# A nanobody against a bacterial (2Fe-2S) ferredoxin domain-containing protein

Target sequence: MAPPLKAIGAEWQGAVLVCGKCTKKVGGGFGKKARTPLAKLLRKLLGLKKGRKAPLGIVETRCLGLCPKNAVAMIDARRPDQWLVVPKGADVAELAARIARVP

Starting nanobody, numbered sequentially rather than by an antibody scheme: QVQLQESGGGLVQPGGSLRLSCAASGSISNFNLMGWYRQVPGKERELVATISINNDAYFADSARGRFTISRGNAKNTVYLQMNNLKPEDTAVYYCWSADLYPFLGETWGQGTQVTVSS

Predicted complex (target, then binder):
């Protein structure tokens, strides 16, 4: 008989998915010198850490199938029907504030 | 529920400085984000600066280099130091707080007027 599935508890209320391929193509793309990956900078601005005990997970994914030039594709999984294209060098503070405001 | 009390607004000459304060009462979590927005009549409210509970700060382009933001030792007070003020900085400044835990939610202050005029 196959072993049963095991469920492990987590505290995520949602997830934000950030295209890793886009991140590589823009050389990180964000922060003061445009070299910080979007996912890393968002975690810093929101005070998040990796792991299942945070209220929100930020996950760097493989290619999402949308390959914008000079930008990073991102999905807030709480609104998965609306993808965001974040231009290299954009004001990430406004994006972080937007993410913090979504229930 | 978090309640916010701003102070420090007023009238100042161009080139002058002001320090805005915002005190949060009630519960905040380790995932609280605080900051300042400003609004000129007839325009949309715009972000000025944010600061995480861990003192990671970010600034809109219009504020970068002239403004600093800090959090008090107890984490429930936020300060916006505004230097080299220009007439374009004239606005109502709103303290803002949001928490990634939805039950703690989003809260706005009542606003404090900053006027930069000779």
């Amino acid at each position: 008989m196959a072993p049963p599935l095991k469920a492990i508890g987590a505290e995520w209320q949602g997830a934000v998915l950030v295209c890793g391929k886009c991140t590589k193509k823009v050389g990180g793309g964000f922060g003061k010198k445009a070299r910080t990956p979007l996912a890393k900078l968002l975690r810093k601005l929101l005070g998040l850490k990796k792991g299942r005990k945070a209220p929100l997970g930020i996950v760097e994914t493989r290619c999402l199938g949308l390959c914008p030039k000079n930008a990073v594709a991102m999905i807030d999984a709480r609104r998965p029907d609306q993808w965001l294209v974040v231009p290299k060098g954009a004001d990430v503070a406004e994006l972080a504030a937007r993410i913090a405001r979504v229930p | 529920q978090v309640q916010l009390q701003e102070s420090g607004g007023g009238l100042v000459q161009p080139g002058g400085s002001l320090r805005l304060s915002c005190a949060a009462s009630g519960s905040i979590s380790n995932f609280n984000l605080m900051g300042w927005y400003r609004q000129v009549p007839g325009k949309e409210r715009e972000l000025v600066a944010t600061i995480s509970i861990n003192n990671d700060a970010y600034f809109a382009d219009s504020a970068r280099g002239r403004f600093t933001i800090s959090r008090g030792n107890a984490k429930n007070t936020v300060y916006l130091q505004m230097n080299n003020l220009k007439p374009e900085d004239t606005a109502v400044y709103y303290c803002w707080s949001a928490d990634l835990y939805p039950f703690l939610g989003e809260t706005w202050g009542q606003g404090t007027q900053v006027t930069v005029s000779s």

All structures and binding outcomes here are computed predictions, not measurements.

## CDR3 near the target's P55 and A100

Y101→A in the nanobody is predicted to leave the complex about as stable as before, so the starting design remains the parent. The tyrosine rests against the target's P55, which alanine only grazes. That ring contact appears dispensable.

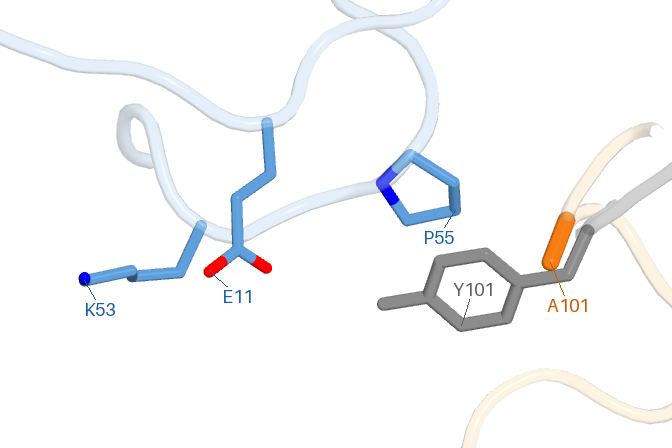
Y101→A near target E11, K53 and P55, with the old side chain gray, the new one orange and target residues blue. These views use one predicted model apiece and draw its polar contacts as dashes; only those that persist from model to model count as bonds in the text.

A98→L is predicted to destabilize the complex and is dropped. Alanine sits against the target's A100, while the leucine mutant cannot be placed reliably. The extra bulk may be hard to accommodate in this parent.

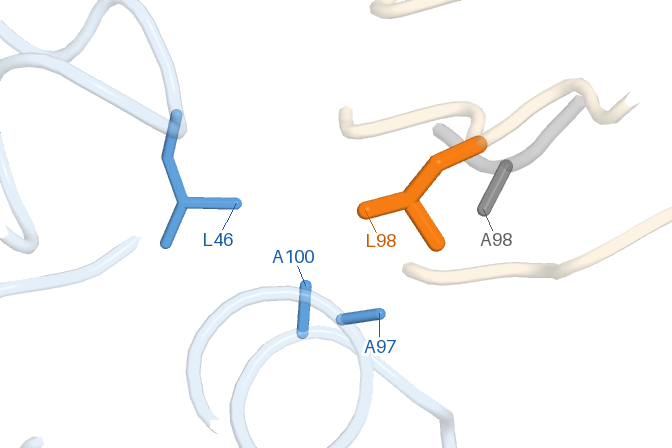
A98→L beside target L46, A97 and A100.

## CDR2 and its neighbors along the K44 helix

N54→S + F59→H is expected to hurt. These CDR2 residues only brush the target's G47 and D91, respectively, yet the mutant has no dependable pose. Such marginal contacts do not explain the loss.

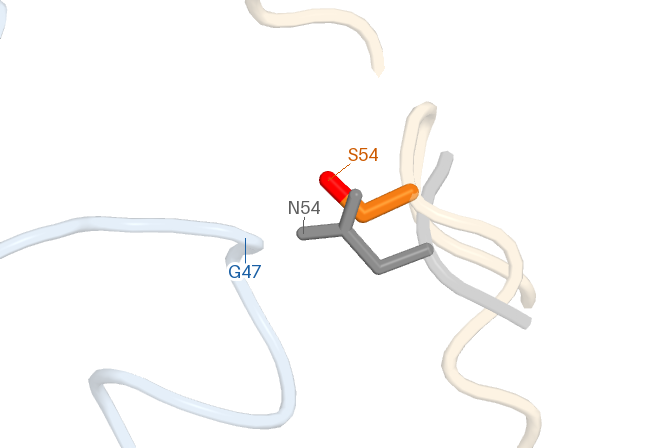
N54→S near target G47.

D56→Q is predicted to destabilize the complex. The CDR2 aspartate lies against the target's K44 and forms a salt bridge with it. The mutant's placement is uncertain, but glutamine plausibly gives up the charge pairing without offering much in return.

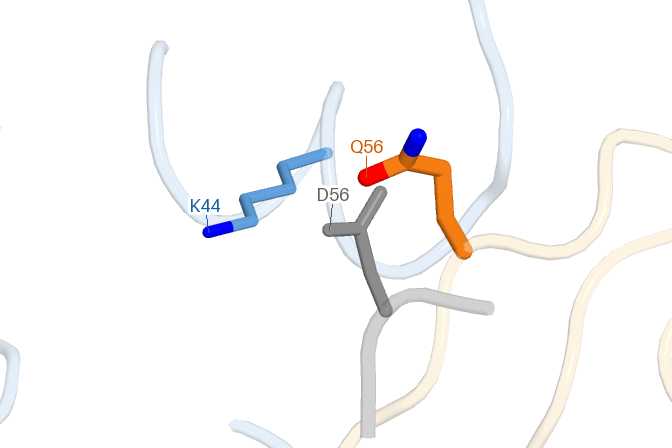
D56→Q beside target K44.

The triple mutant F31→L + Y58→F + Y101→P is expected to hurt, and the parent stands. F31 in CDR1 covers the target's L48 and P55, Y58 meets its L41, L45 and A93, and Y101 leans on its P55. With no trustworthy model of the mutant, the smaller side chain, missing hydroxyl and constrained backbone all remain suspects.

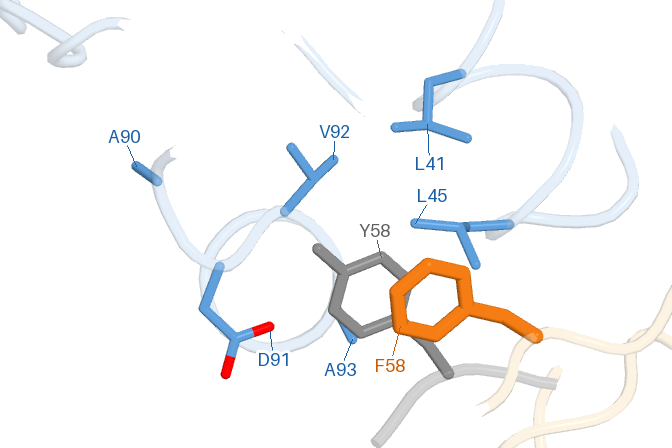
Y58→F among target L41, L45, D91 and A93.

T50→L + S52→N + L104→P is predicted to stabilize the complex and becomes the parent. Leucine settles against the target's A93, which threonine hardly reached. N52 replaces glancing contacts with a hydrogen bond to the backbone of target K44, near a helix end where carbonyls are often available. In CDR3, P104 gains contact with the target's terminal P103, although the nanobody's L100 loses target P55. Any of these substitutions could contribute.

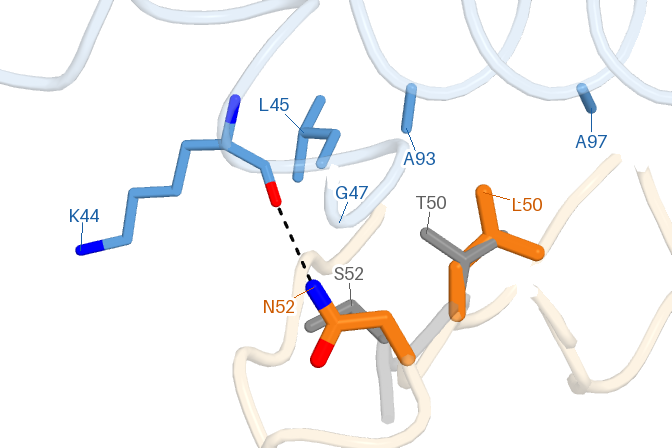
S52→N and T50→L near target K44, L45, G47, A93 and A97.

## Aromatic positions facing the helices

W96→I in CDR3 is expected to hurt and is not kept. Tryptophan lies over the target's A97, and the isoleucine mutant finds no convincing placement. A broad ring probably covers this small helix residue better than a short, branched chain can.

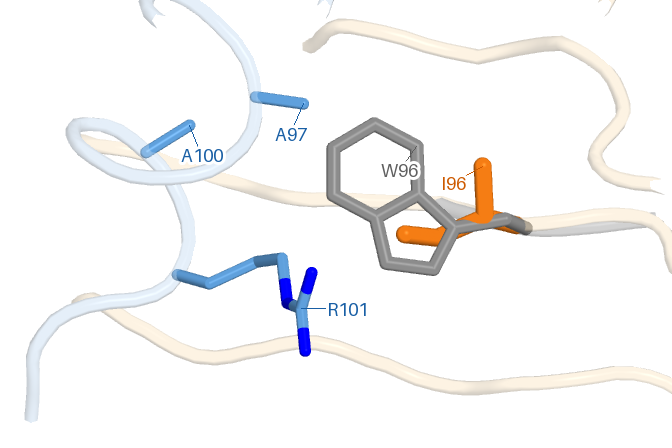
W96→I facing target A97, A100 and R101.

D56→Y is predicted to make little difference, leaving the parent unchanged. Here the aspartate only skims the target's K44, whereas tyrosine lies along both K44 and L45. The added nonpolar contact may roughly compensate for removing the charge.

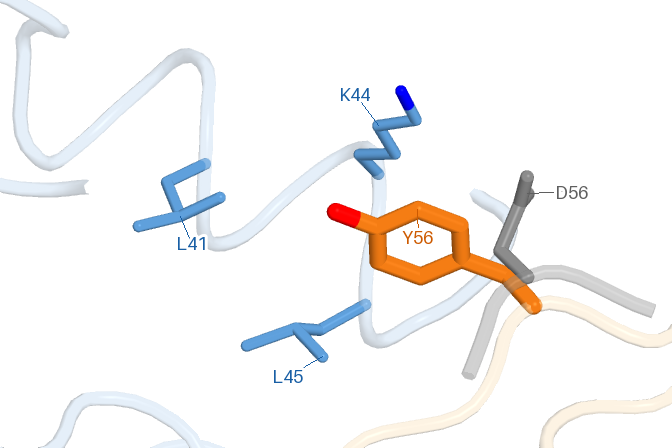
D56→Y beside target L41, K44 and L45.

With Y58→H + Y101→G, the complex is predicted to become more stable, and both substitutions carry forward. Histidine keeps the tyrosine's contact with target L45 and adds A93, while glycine gives up target Q13 and P55. A compact ring may fit better between the helices, or glycine may relax CDR3; this mutant cannot separate the two.

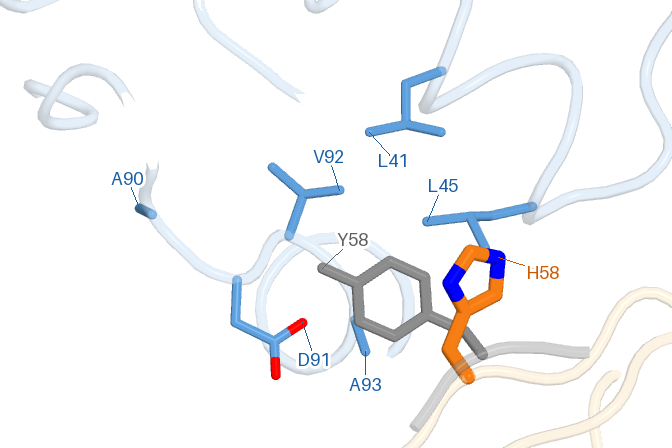
Y58→H among target L41, L45, D91 and A93.

## CDR1 and CDR2 over the hydrophobic patch

L33→Y in CDR1 is predicted to destabilize the complex. Leucine hovers over the target's L45, L46, A96, A97 and A100. Tyrosine presses more firmly on L46 and A100, but the nanobody's W96 loses target R101. The larger ring may disturb the surrounding fit, so closer local contact need not be a gain.

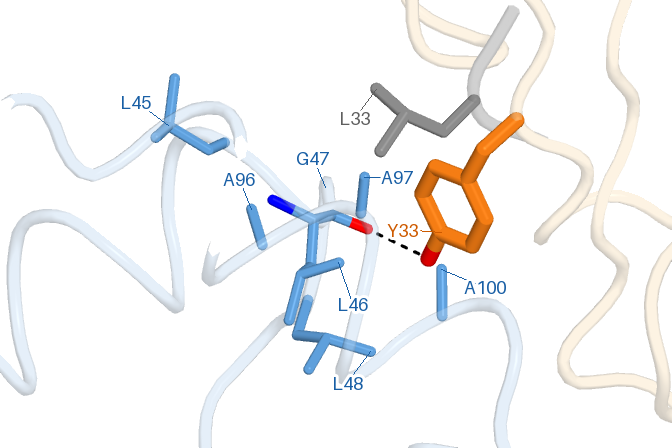
L33→Y over target L45, L46, A96, A97 and A100.

F59→Y is expected neither to help nor to hurt, and is set aside. Phenylalanine scarcely reaches the target's D91 and tyrosine makes no lasting contact, consistent with a peripheral position.

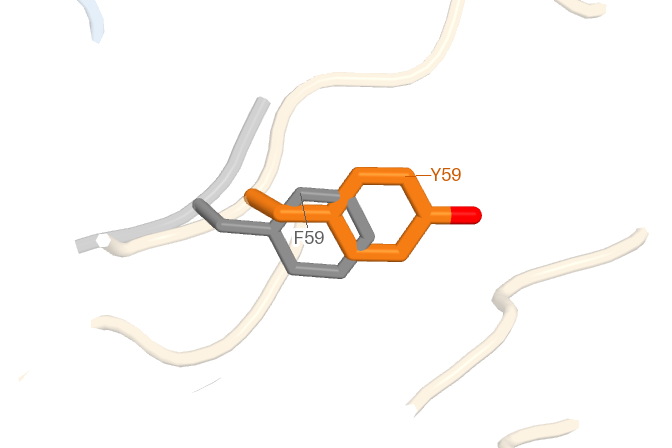
F59→Y, with no target residue close enough to be drawn.

Predicted stability also holds about level for L33→I + L50→V + F59→V, so the parent stays. I33 brushes the target's L45 and A100, V50 loosens the contact with its A93, and V59 makes no persistent contact. The nanobody's H58 and W96 also lose target L45 and R101, respectively. Aliphatic replacements seem tolerated here despite the thinner packing.

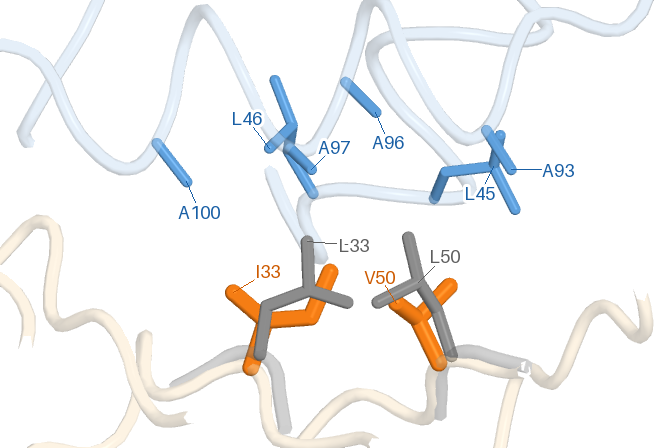
L33→I and L50→V facing target L45, L46, A93 and A100.

L33→F + L50→N is expected to hurt badly. The parent's leucines face the target's hydrophobic patch, with L50 against A93, and the mutant has no reliable pose. A ring at 33 may crowd the site, as suspected for tyrosine, while asparagine brings a polar amide to a nonpolar surface.

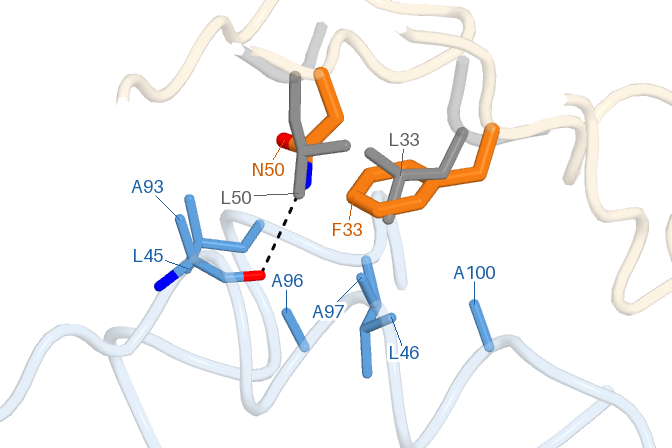
L33→F and L50→N facing target L45, L46, A93 and A100.

## CDR3 and CDR2 around the target's K44 to L48

L100→Y in CDR3 is predicted to stabilize the complex and gives the next parent. Leucine touches the target's L46, P55 and A100. Tyrosine keeps L46 and A100, trades P55 for L48 and L56, and hydrogen-bonds to the L46 backbone. The nanobody's L33 also closes on target A100. This substitution earns the credit alone, probably because the ring covers nonpolar surface while its hydroxyl finds a partner.

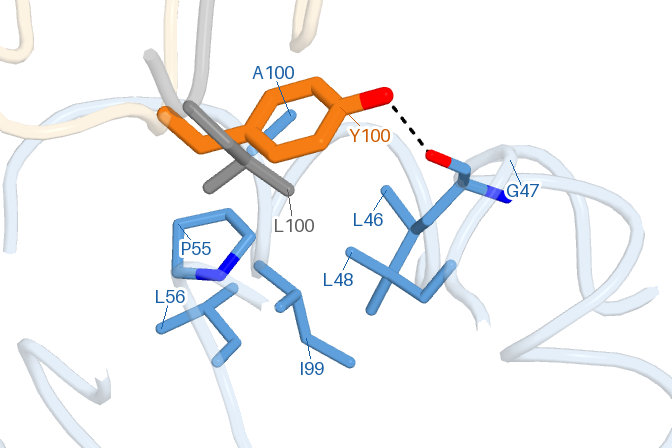
L100→Y among target L46, L48, P55, L56 and A100.

D56→Y + A98→L + F103→P is expected to help, and all three are kept. Y56 exchanges a salt bridge to target K44 for packing along K44 and L45. L98 meets target A97 and R101, where alanine met A100. Position 103 has no sustained target contact with either residue, so proline may act through CDR3's shape.

Elsewhere, the nanobody's L33 shifts from target A100 to L46, framework Y37 gains target E94 but loses a hydrogen bond to R101, and framework L47 leaves target A93. Alone in earlier parents, Y56 was neutral and L98 unfavorable, so their value seems to depend on context.

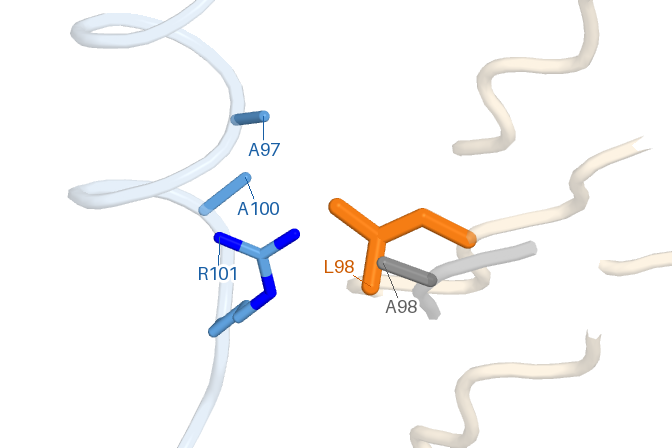
A98→L beside target A97, A100 and R101.

Y56→D + H58→F + Y100→L is predicted to destabilize the complex severely. D56 recovers the salt bridge to target K44 but gives up L45. F58 touches target K44 and L45, without histidine's contact with A93 or its hydrogen bond to D91 in this parent. L100 lies on target L48, P55 and A100 and cannot bond to the L46 backbone, while the nanobody's N52 loses its bond to the target's L45 backbone. The lost hydrogen bonds are a plausible cause.

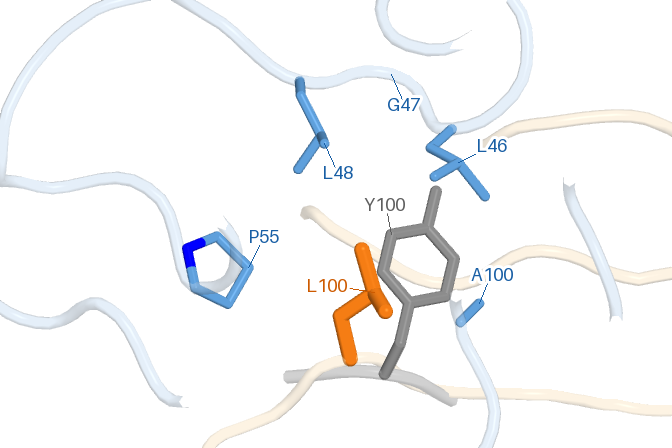
Y100→L among target L46, L48, P55 and A100.

A large loss of stability is also predicted for N52→F + Y56→F + Y100→F. In the parent, N52 bonds to the target backbone at K44 and L45, Y56 lies along those residues, and Y100 bonds to the target's L46 backbone. The mutant cannot be positioned with confidence. Phenylalanine's side chain makes no such bonds, and its bulk at 52 may add to the damage.

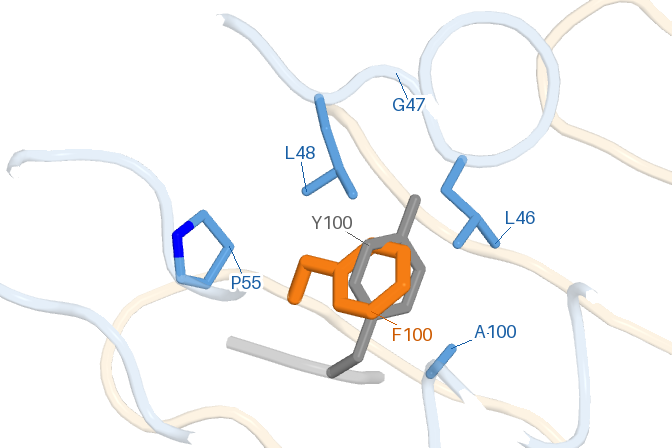
Y100→F among target L46, L48, P55 and A100.

The double mutant Y56→D + Y100→L is expected to hurt greatly, even with H58 retained. The salt bridge to target K44 returns, but L100 touches target P55 and A100 without reaching L46. The nanobody's N52 gains target G47 and again loses its L45 backbone bond. Given the earlier single substitutions, losing Y100 is the likelier culprit, though not isolated here.

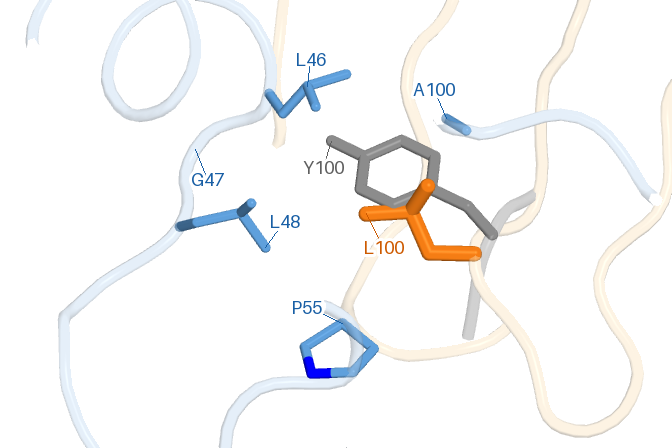
Y100→L near target L46, G47, P55 and A100.

Y56→D + Y100→L + P104→R is predicted to destabilize the complex sharply, and the parent is retained. D56 and L100 behave as in the double mutant. Proline touched target V102; arginine keeps that contact, lies against R101 and bonds to the backbone of Q13, A100 and R101. However, it approaches the target's like-charged R78, and the nanobody's F31 loses target L48 and P55. The new bonds do not rescue the mutant.

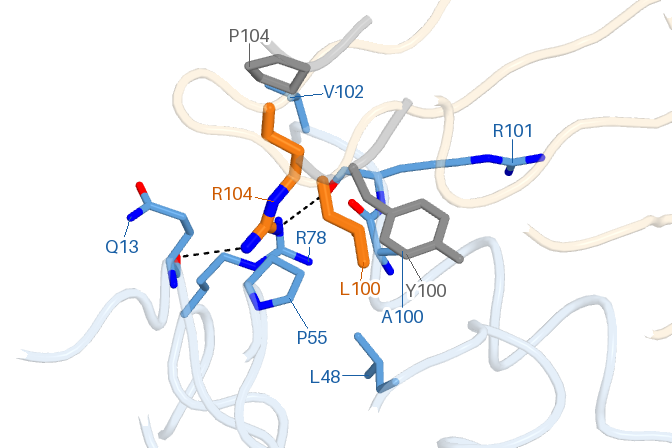
P104→R and Y100→L near target Q13, P55, R78, A100, R101 and V102.

## What the target asks of a binder

The best design carries T50→L + S52→N + D56→Y + Y58→H + A98→L + L100→Y + Y101→G + F103→P + L104→P. It is predicted to form a far more stable complex than the starting nanobody, with moderate confidence in the modelled interface.

Final sequence: QVQLQESGGGLVQPGGSLRLSCAASGSISNFNLMGWYRQVPGKERELVALININNYAHFADSARGRFTISRGNAKNTVYLQMNNLKPEDTAVYYCWSLDYGPPPGETWGQGTQVTVSS

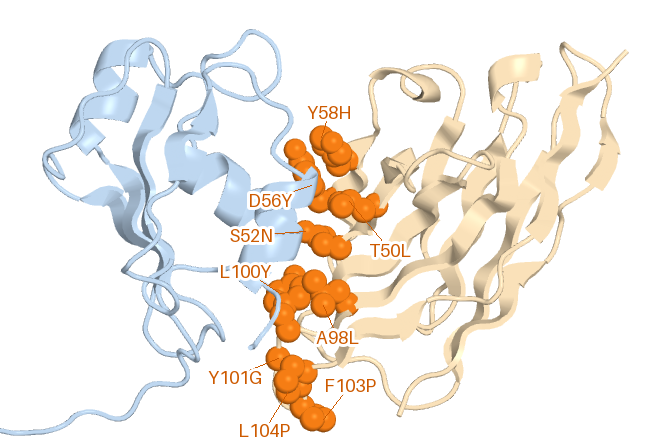
The final complex, with the target pale blue, the nanobody pale orange and side chains that differ from the start as orange spheres.

The predictions favor nonpolar cover over the target's two helices, together with hydrogen bonds to its backbone from K44 to L46. Tyrosine at nanobody position 100 has the clearest support. N52 supplies the neighboring backbone bonds, Y56 lies along target K44 and L45, and H58 spans target L45, A93 and D91, though these three were favored only in combinations.

On the other helix, the models favor the broad ring of the nanobody's W96 over target A97, with L98 alongside in the final CDR3. The nanobody's E106 pairs with target R101, Y37 bonds to target E94, and P104 meets target V102, while F31 covers the target's L48 and P55 loops. Nanobody positions 33 and 50 suit aliphatic side chains, and 101 needs no ring.

The predictions argue against aromatic bulk at 33, isoleucine at 96 and glutamine at 56. They also disfavor combinations that make position 50 polar or strip the hydrogen-bonding groups from 52 and 100, and a restored salt bridge to target K44 does not make up for losing the tyrosines at 56 and 100.